The binder covers a surface of the ribonuclease P protein component made up of helices, strands and loops, where aromatic and aliphatic side chains lie among many lysines. It is a nanobody, and it meets this surface mainly through its CDR loops. All structures and binding effects here come from computation, with no experimental measurement behind them.

Target: MFAQKNRLTKDKEFENVFKNGRSSYDKIIGLKITKNGLDYSRFGVLVSNKISKKAVARNKIKRRVRAVIEKIGLDLKPGYDCVAITLAPILERTYQDMEKSLVKHFKKLKTLKQ

Starting nanobody: QVQLQESGGGLVQPGGSLRLSCAASGFDIDVAIVSWVRQAPGEGREWVSYIILLYGKIYYADSVKGRFTIARDNVKNTLYLLMDSLKSDDTAVYYCAREDGSGIIDTRTFRDFVWGQGTQVTVSS

A model of the two together, with the target as the first chain:
């Protein structure tokens, strides 16, 4: 479970990730990361109104993606700000689909511990 | 096929205005991550604007902030760069480029972006 310090909450934090980061995408999720200069990592999850106009649906997607990141988080290197960018096909996908996608992205971006 | 086509460049006097267009085909511009990038003669590429329309996020380089604005036309699948108060330093070929393709994309180096052909903007008295 994420502590409060492990959450991206400020617009400027997101802006820094978008401007300076590296990313990996598939059909359902993009993952963008950058080094943050801290001894811990922070995570944000974005879900657009274009994916669903219903707040309940967007919050469900956000909670599921966070839960996957929390599960993976034990295996992640510290010192990264990470943003998960959800894409429209995610609405039809399972927890397992989301987990497979995020593990692949974190691995490609060289953020997993050995 | 995924393609981007820029248009709207031209010759303009200092202080003038231009509107550049980035027309997308093969994908929906509303769900893409797009940049405007320029390259002056004999120089490296410089990002101008970074756009995530899906999330309503638009970032501008400091050199153009307050003078350049992003707009879009939902019907035409087209992104615009509205350029006001143009200076001679703005002379460049302007490209739109798409993030969110395959591979690892690096915003700082422009690696693995999908590029348009570019449109020339010349600001000269």
């Amino acid at each position: 479970m994420f502590a409060q310090k492990n959450r991206l909450t400020k617009d400027k934090e997101f802006e820094n990730v978008f401007k300076n980061g590296r990313s990996s995408y598939d059909k359902i999720i993009g993952l963008k990361i950058t080094k943050n200069g801290l001894d811990y990592s922070r995570f944000g999850v974005l879900v657009s109104n274009k994916i669903s106009k219903k707040a309940v649906a967007r919050n469900k997607i956000k909670r599921r993606v966070r839960a996957v990141i929390e599960k993976i988080g034990l295996d992640l290197k510290p010192g990264y700000d990470c943003v998960a960018i959800t894409l429209a096909p995610i609405l039809e996908r399972t927890y397992q689909d989301m987990e497979k996608s995020l593990v692949k992205h974190f691995k490609k971006l060289k953020t997993l511990k050995q | 096929q995924v393609q981007l086509q820029e248009s709207g460049g031209g010759l303009v006097q200092p202080g003038g205005s231009l509107r550049l267009s980035c027309a997308a085909s093969g994908f929906d511009i509303d769900v893409a991550i797009v940049s405007w990038v320029r390259q002056a003669p004999g120089e490296g590429r410089e990002w101008v604007s970074y756009i995530i329309l899906l999330y309503g996020k638009i970032y501008y380089a400091d050199s153009v902030k307050g003078r350049f604005t992003i707009a879009r036309d939902n019907v035409k699948n087209t992104l615009y760069l509205l350029m006001d108060s143009l200076k001679s330093d703005d002379t460049a070929v302007y490209y739109c480029a798409r993030e969110d393709g395959s591979g690892i994309i690096d915003t700082r180096t422009f690696r693995d972006f999908v590029w348009g052909q570019g449109t020339q903007v010349t600001v000269s008295s």

Numbering runs sequentially along each chain, not by an antibody scheme. Each variant is compared with the parent sequence, the best design so far.

If L53P is made, the binder is predicted to bind far worse. Leu53 in CDR2 has no lasting target contact, yet the proline variant cannot be placed reliably. Proline restricts the backbone and removes its amide hydrogen, so it may distort the loop.

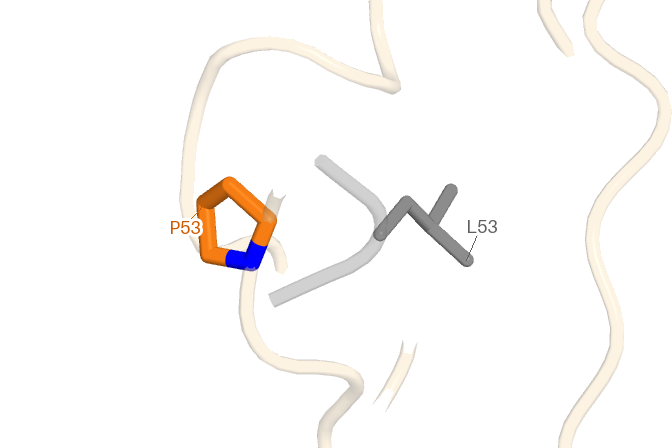
L53P is overlaid on the parent's pose, with the old side chain gray, the new orange and target residues, in close-ups that include any, blue. The close-ups each come from a single predicted structure, whose polar contacts are dashed; the text counts only contacts that most of the models share.

Predicted affinity after I52L is about unchanged. Either CDR2 side chain rests against target Phe18. Leucine also reaches target Ile85, but the salt bridge from binder Asp30 to target Lys50 is among the losses elsewhere. The parent sequence stays.

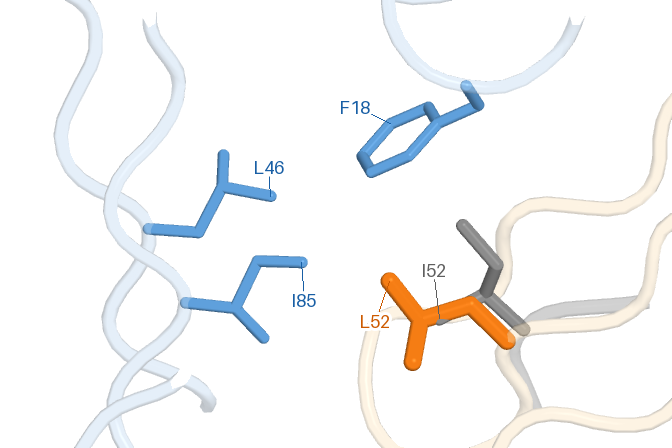
I52L is shown with target Phe18, Leu46 and Ile85.

Against the parent sequence, I104G/I105V loses on predicted affinity. In CDR3, Ile104 lies against target Lys108 and Leu109, while Ile105 meets target Tyr25 and pairs backbones with target Ser23. Shrinking both probably costs hydrophobic packing, though the variant's pose is uncertain.

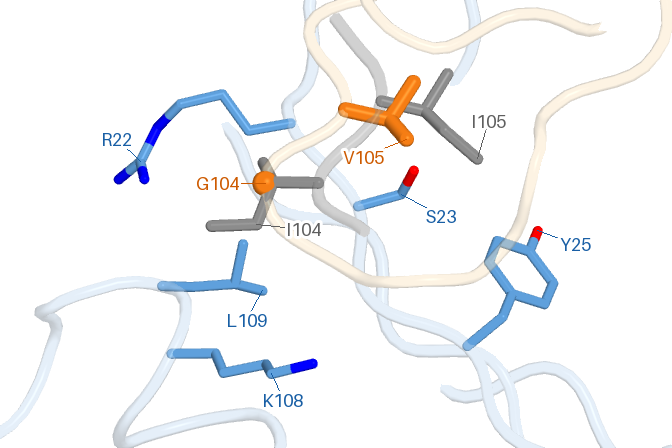
I104G/I105V is shown with target Ser23, Tyr25, Lys108 and Leu109.

Following I33T/Y55F/T107H, the modelled complex is far less stable. In the parent, Ile33 touches target Tyr25, Tyr55 hydrogen-bonds to target Leu46 and Thr86, and Thr107 to target Gly21 and Lys32. Phenylalanine lacks tyrosine's hydroxyl and histidine may crowd its site, but no dependable pose emerges and no single change can be blamed.

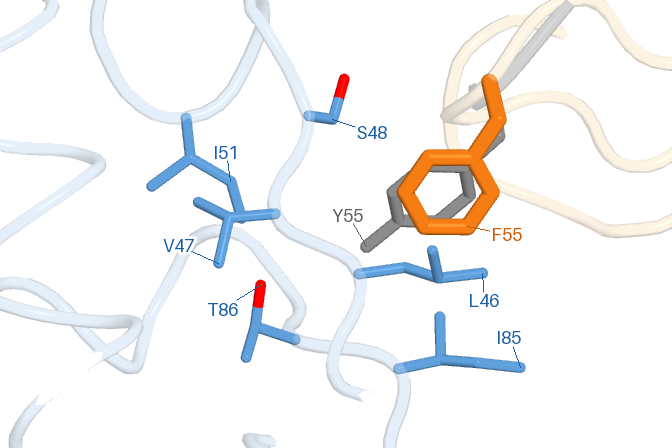
Y55F is shown with target Leu46, Val47, Ser48, Ile85 and Thr86.

For G101Q, predicted affinity is greatly improved. Gly101 in CDR3 only grazes target Tyr25, whereas glutamine lies against it. Covering this aromatic residue plausibly outweighs the contacts lost by binder Asp100 and Thr107. This variant becomes the parent sequence.

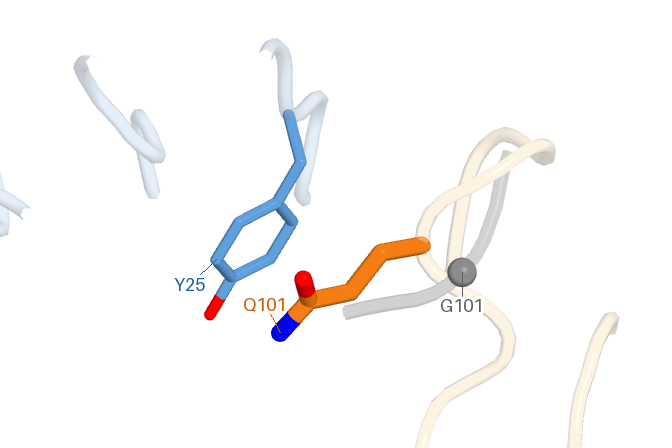
G101Q is shown with target Tyr25.

The I105Y variant shows poorer predicted binding. Tyrosine keeps the backbone bond to target Ser23 and still meets target Tyr25, but no longer packs against that serine. Binder Gln101 also leaves target Tyr25, suggesting that the larger ring disturbs this cluster.

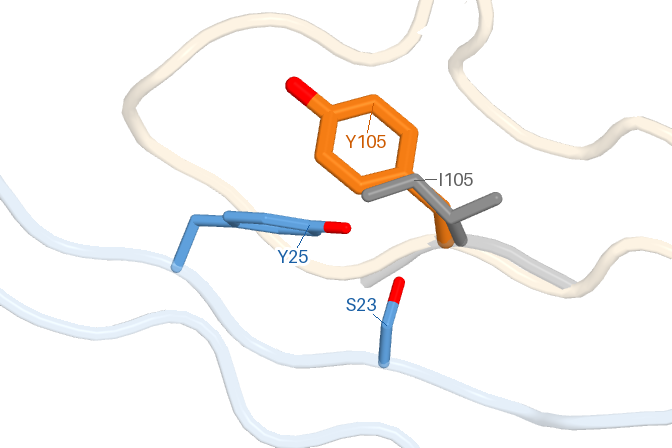
I105Y is shown with target Ser23 and Tyr25.

With T107S, the binder is expected to bind about equally well, and the parent sequence stays. Serine preserves the contact with target Lys19 and the backbone bond to target Gly21, adding contacts with target Phe18 and Asn20. Threonine's methyl group appears dispensable.

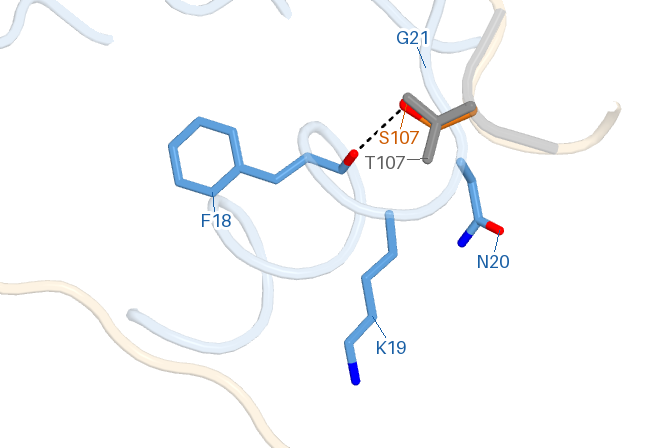
T107S is shown with target Phe18 through Gly21.

Computed affinity after Y59R is reduced. Tyr59 in CDR2 lies across target Glu15 and Phe18. Arginine forms a salt bridge with the glutamate but loses the phenylalanine, as does binder Tyr50. An exposed charge pair seems a poor exchange for aromatic packing.

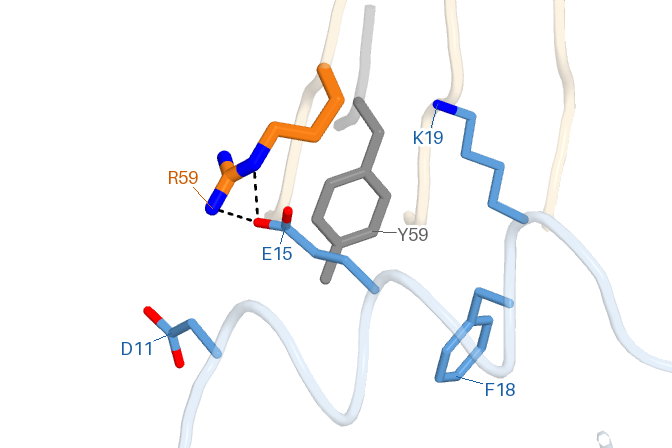
Y59R is shown with target Asp11, Glu15, Phe18 and Lys19.

Against the parent sequence, G103V/D112G wins on predicted affinity, and both CDR3 changes are carried forward. Before and after, position 103 only brushes target Ser23 and position 112 has no persistent partner. Binder Ile104 gains contact with target Leu109, but the changed residues' own contacts do not explain the result.

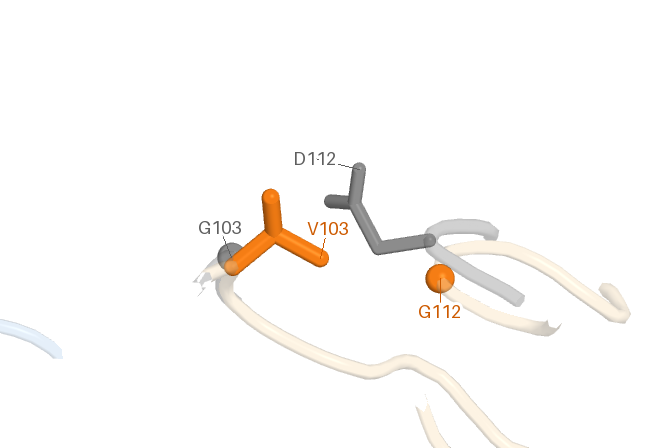
G103V/D112G is shown, with no target residue near enough to draw.

Following I104T/I105Y/R108S, the complex is predicted to be far less stable, and its geometry is uncertain. In the parent, the two isoleucines cover target Ser23, Ser24, Tyr25, Lys108 and Leu109, and Arg108 meets target Asn20. I105Y is unfavorable alone, and the polar threonine and short serine may cost further packing.

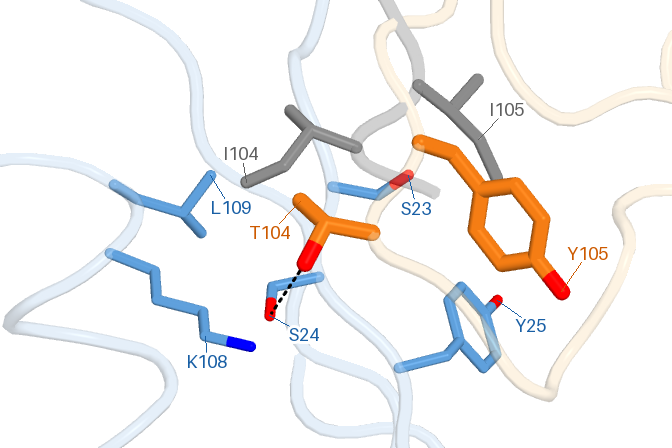
I104T/I105Y is shown with target Ser23 through Tyr25, Lys108 and Leu109.

For Y59W, predicted affinity is essentially unaltered, so tyrosine stays. Tryptophan keeps the contacts with target Asp11, Glu15 and Phe18 and adds Phe14. This helix face apparently accepts either aromatic ring more readily than arginine.

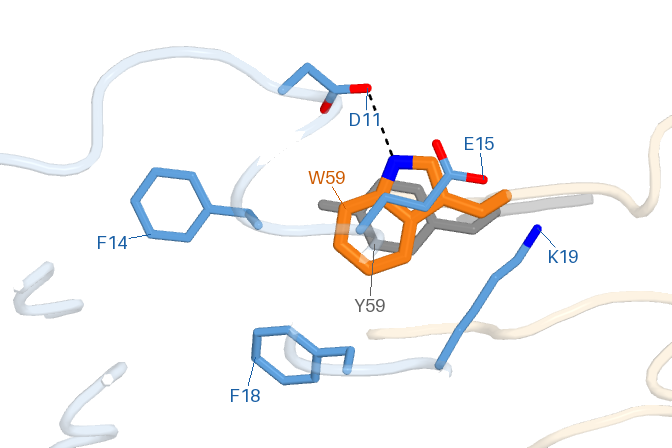
Y59W is shown with target Asp11, Phe14, Glu15 and Phe18.

The Y50F/I52L/L54A variant shows better predicted binding and becomes the parent sequence. In CDR2, Phe50 gives up a hydrogen bond to target Lys32 and gains target Lys19, while it and Leu52 stay against target Phe18. Position 54 trades contacts with target Ser48 and Lys50 for backbone hydrogen bonds to target Asn49, perhaps because alanine lets the loop settle differently. I52L alone was neutral earlier, and the gain cannot be assigned to one change.

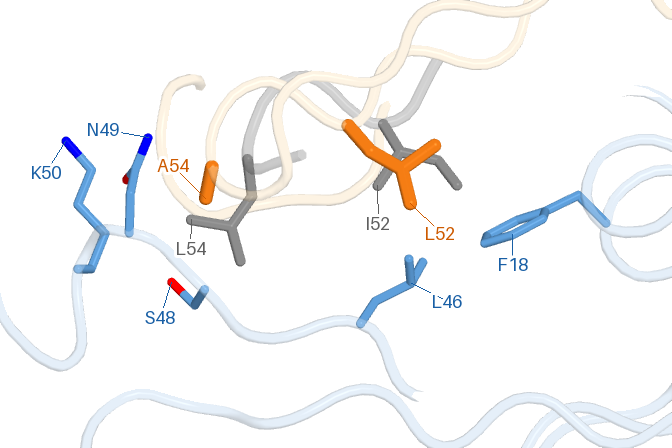
I52L/L54A is shown with target Phe18, Ser48, Asn49 and Lys50.

If D106G/T107S is made, the binder is expected to bind far worse. Binder Asp106 rests on target Arg22, and Thr107 hydrogen-bonds to the target backbone at Phe18 and Gly21. Neither replacement holds a steady contact. Since T107S alone was tolerated earlier, glycine may be loosening this stretch of CDR3, by itself or together with serine.

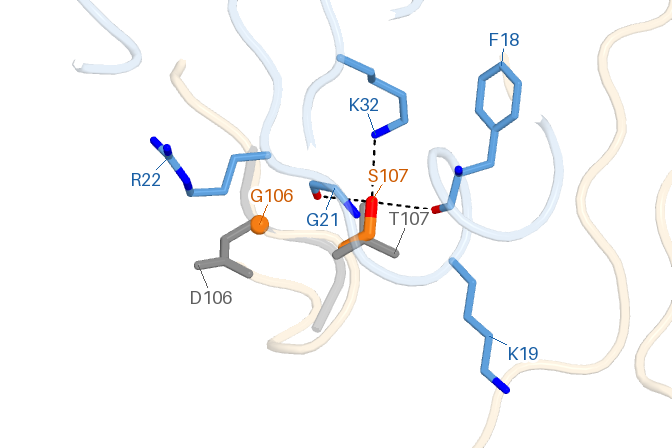
D106G/T107S is shown with target Phe18, Lys19, Gly21 and Arg22.

Predicted affinity after D30Q/I105Y is sharply reduced. Neutral glutamine in CDR1 loses the salt bridge to target Lys50. Tyr105 keeps isoleucine's contacts, but binder Glu99 stops packing against target Tyr25. The lost charge may compound the cost of tyrosine.

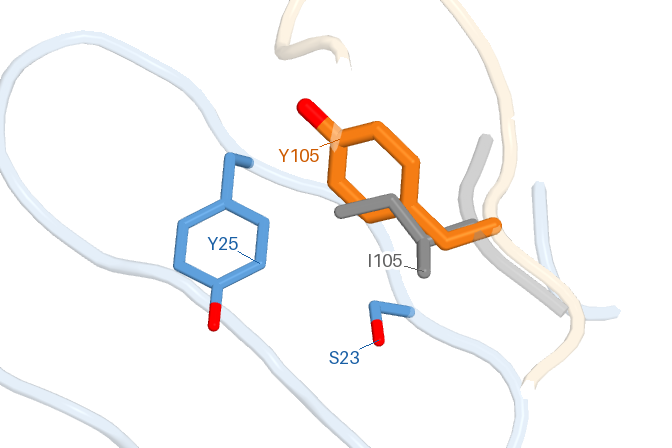
I105Y is shown with target Ser23 and Tyr25.

Against the parent sequence, V31I roughly ties on computed affinity and is not kept. Both CDR1 side chains lean on target Lys50, and the extra carbon finds no new partner.

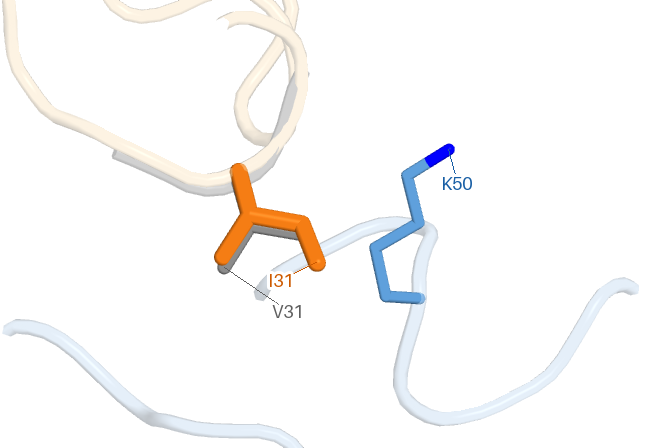
V31I is shown with target Lys50.

Following F50Y/K57R, the modelled complex is about equally stable, and the parent sequence stays. Binder Tyr50 regains its hydrogen bond to target Lys32 but leaves target Lys19. Arg57 keeps lysine's salt bridge to target Asp11 and reaches target Phe14 and Leu46, while binder Tyr59 loses that phenylalanine. These exchanges may cancel.

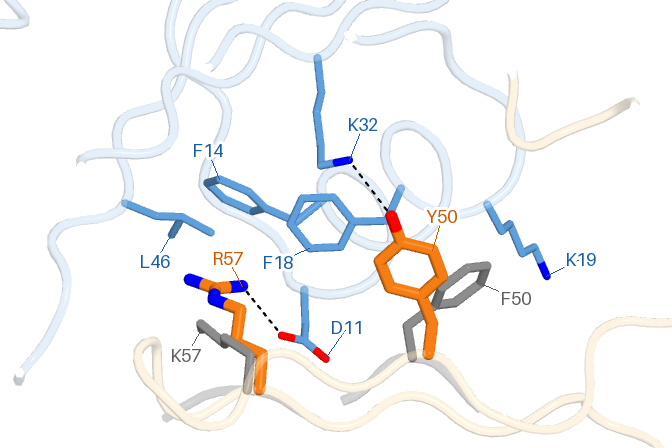
F50Y/K57R is shown with target Asp11, Phe14, Phe18, Lys32 and Leu46.

The best design overall carries Y50F/I52L/L54A/G101Q/G103V/D112G. It is predicted to bind far better than the start, with a confidently modelled interface.

Final nanobody: QVQLQESGGGLVQPGGSLRLSCAASGFDIDVAIVSWVRQAPGEGREWVSFILLAYGKIYYADSVKGRFTIARDNVKNTLYLLMDSLKSDDTAVYYCAREDQSVIIDTRTFRGFVWGQGTQVTVSS

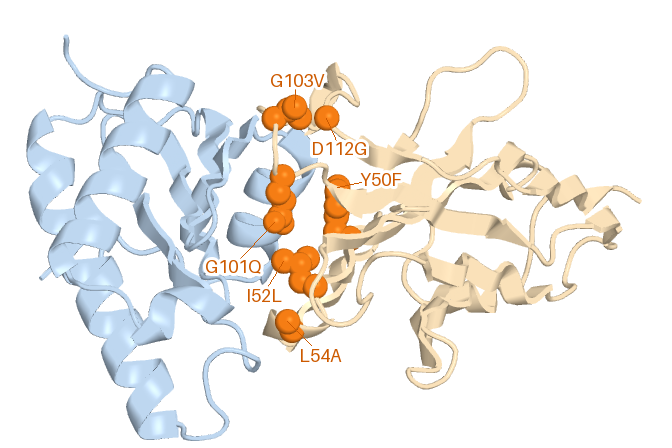
The final complex is shown with the target pale blue, the binder pale orange and side chains that differ from the start as orange spheres.

The predictions favor a binder that covers two aromatic residues of the target, Phe18 and Tyr25. Around the first, they favor aromatic side chains at binder positions 50 and 59 and leucine or isoleucine at 52. Around the second, they favor glutamine over glycine at 101 and isoleucine over tyrosine at 105. Binder Tyr55 and Ile104 extend the packing, while backbone hydrogen bonds come from Ala54, Ile105 and position 107, where threonine or serine serves. Binder Asp30 and a basic residue at 57 complement target Lys50 and Asp11, respectively.

The predictions disfavor proline at binder position 53, arginine at 59 and tyrosine at 105. Less certainly, because these changes come only in combinations, they also argue against glycine at 106, a small or polar residue at 104, and removing the charge at 30 or the hydroxyl at 55.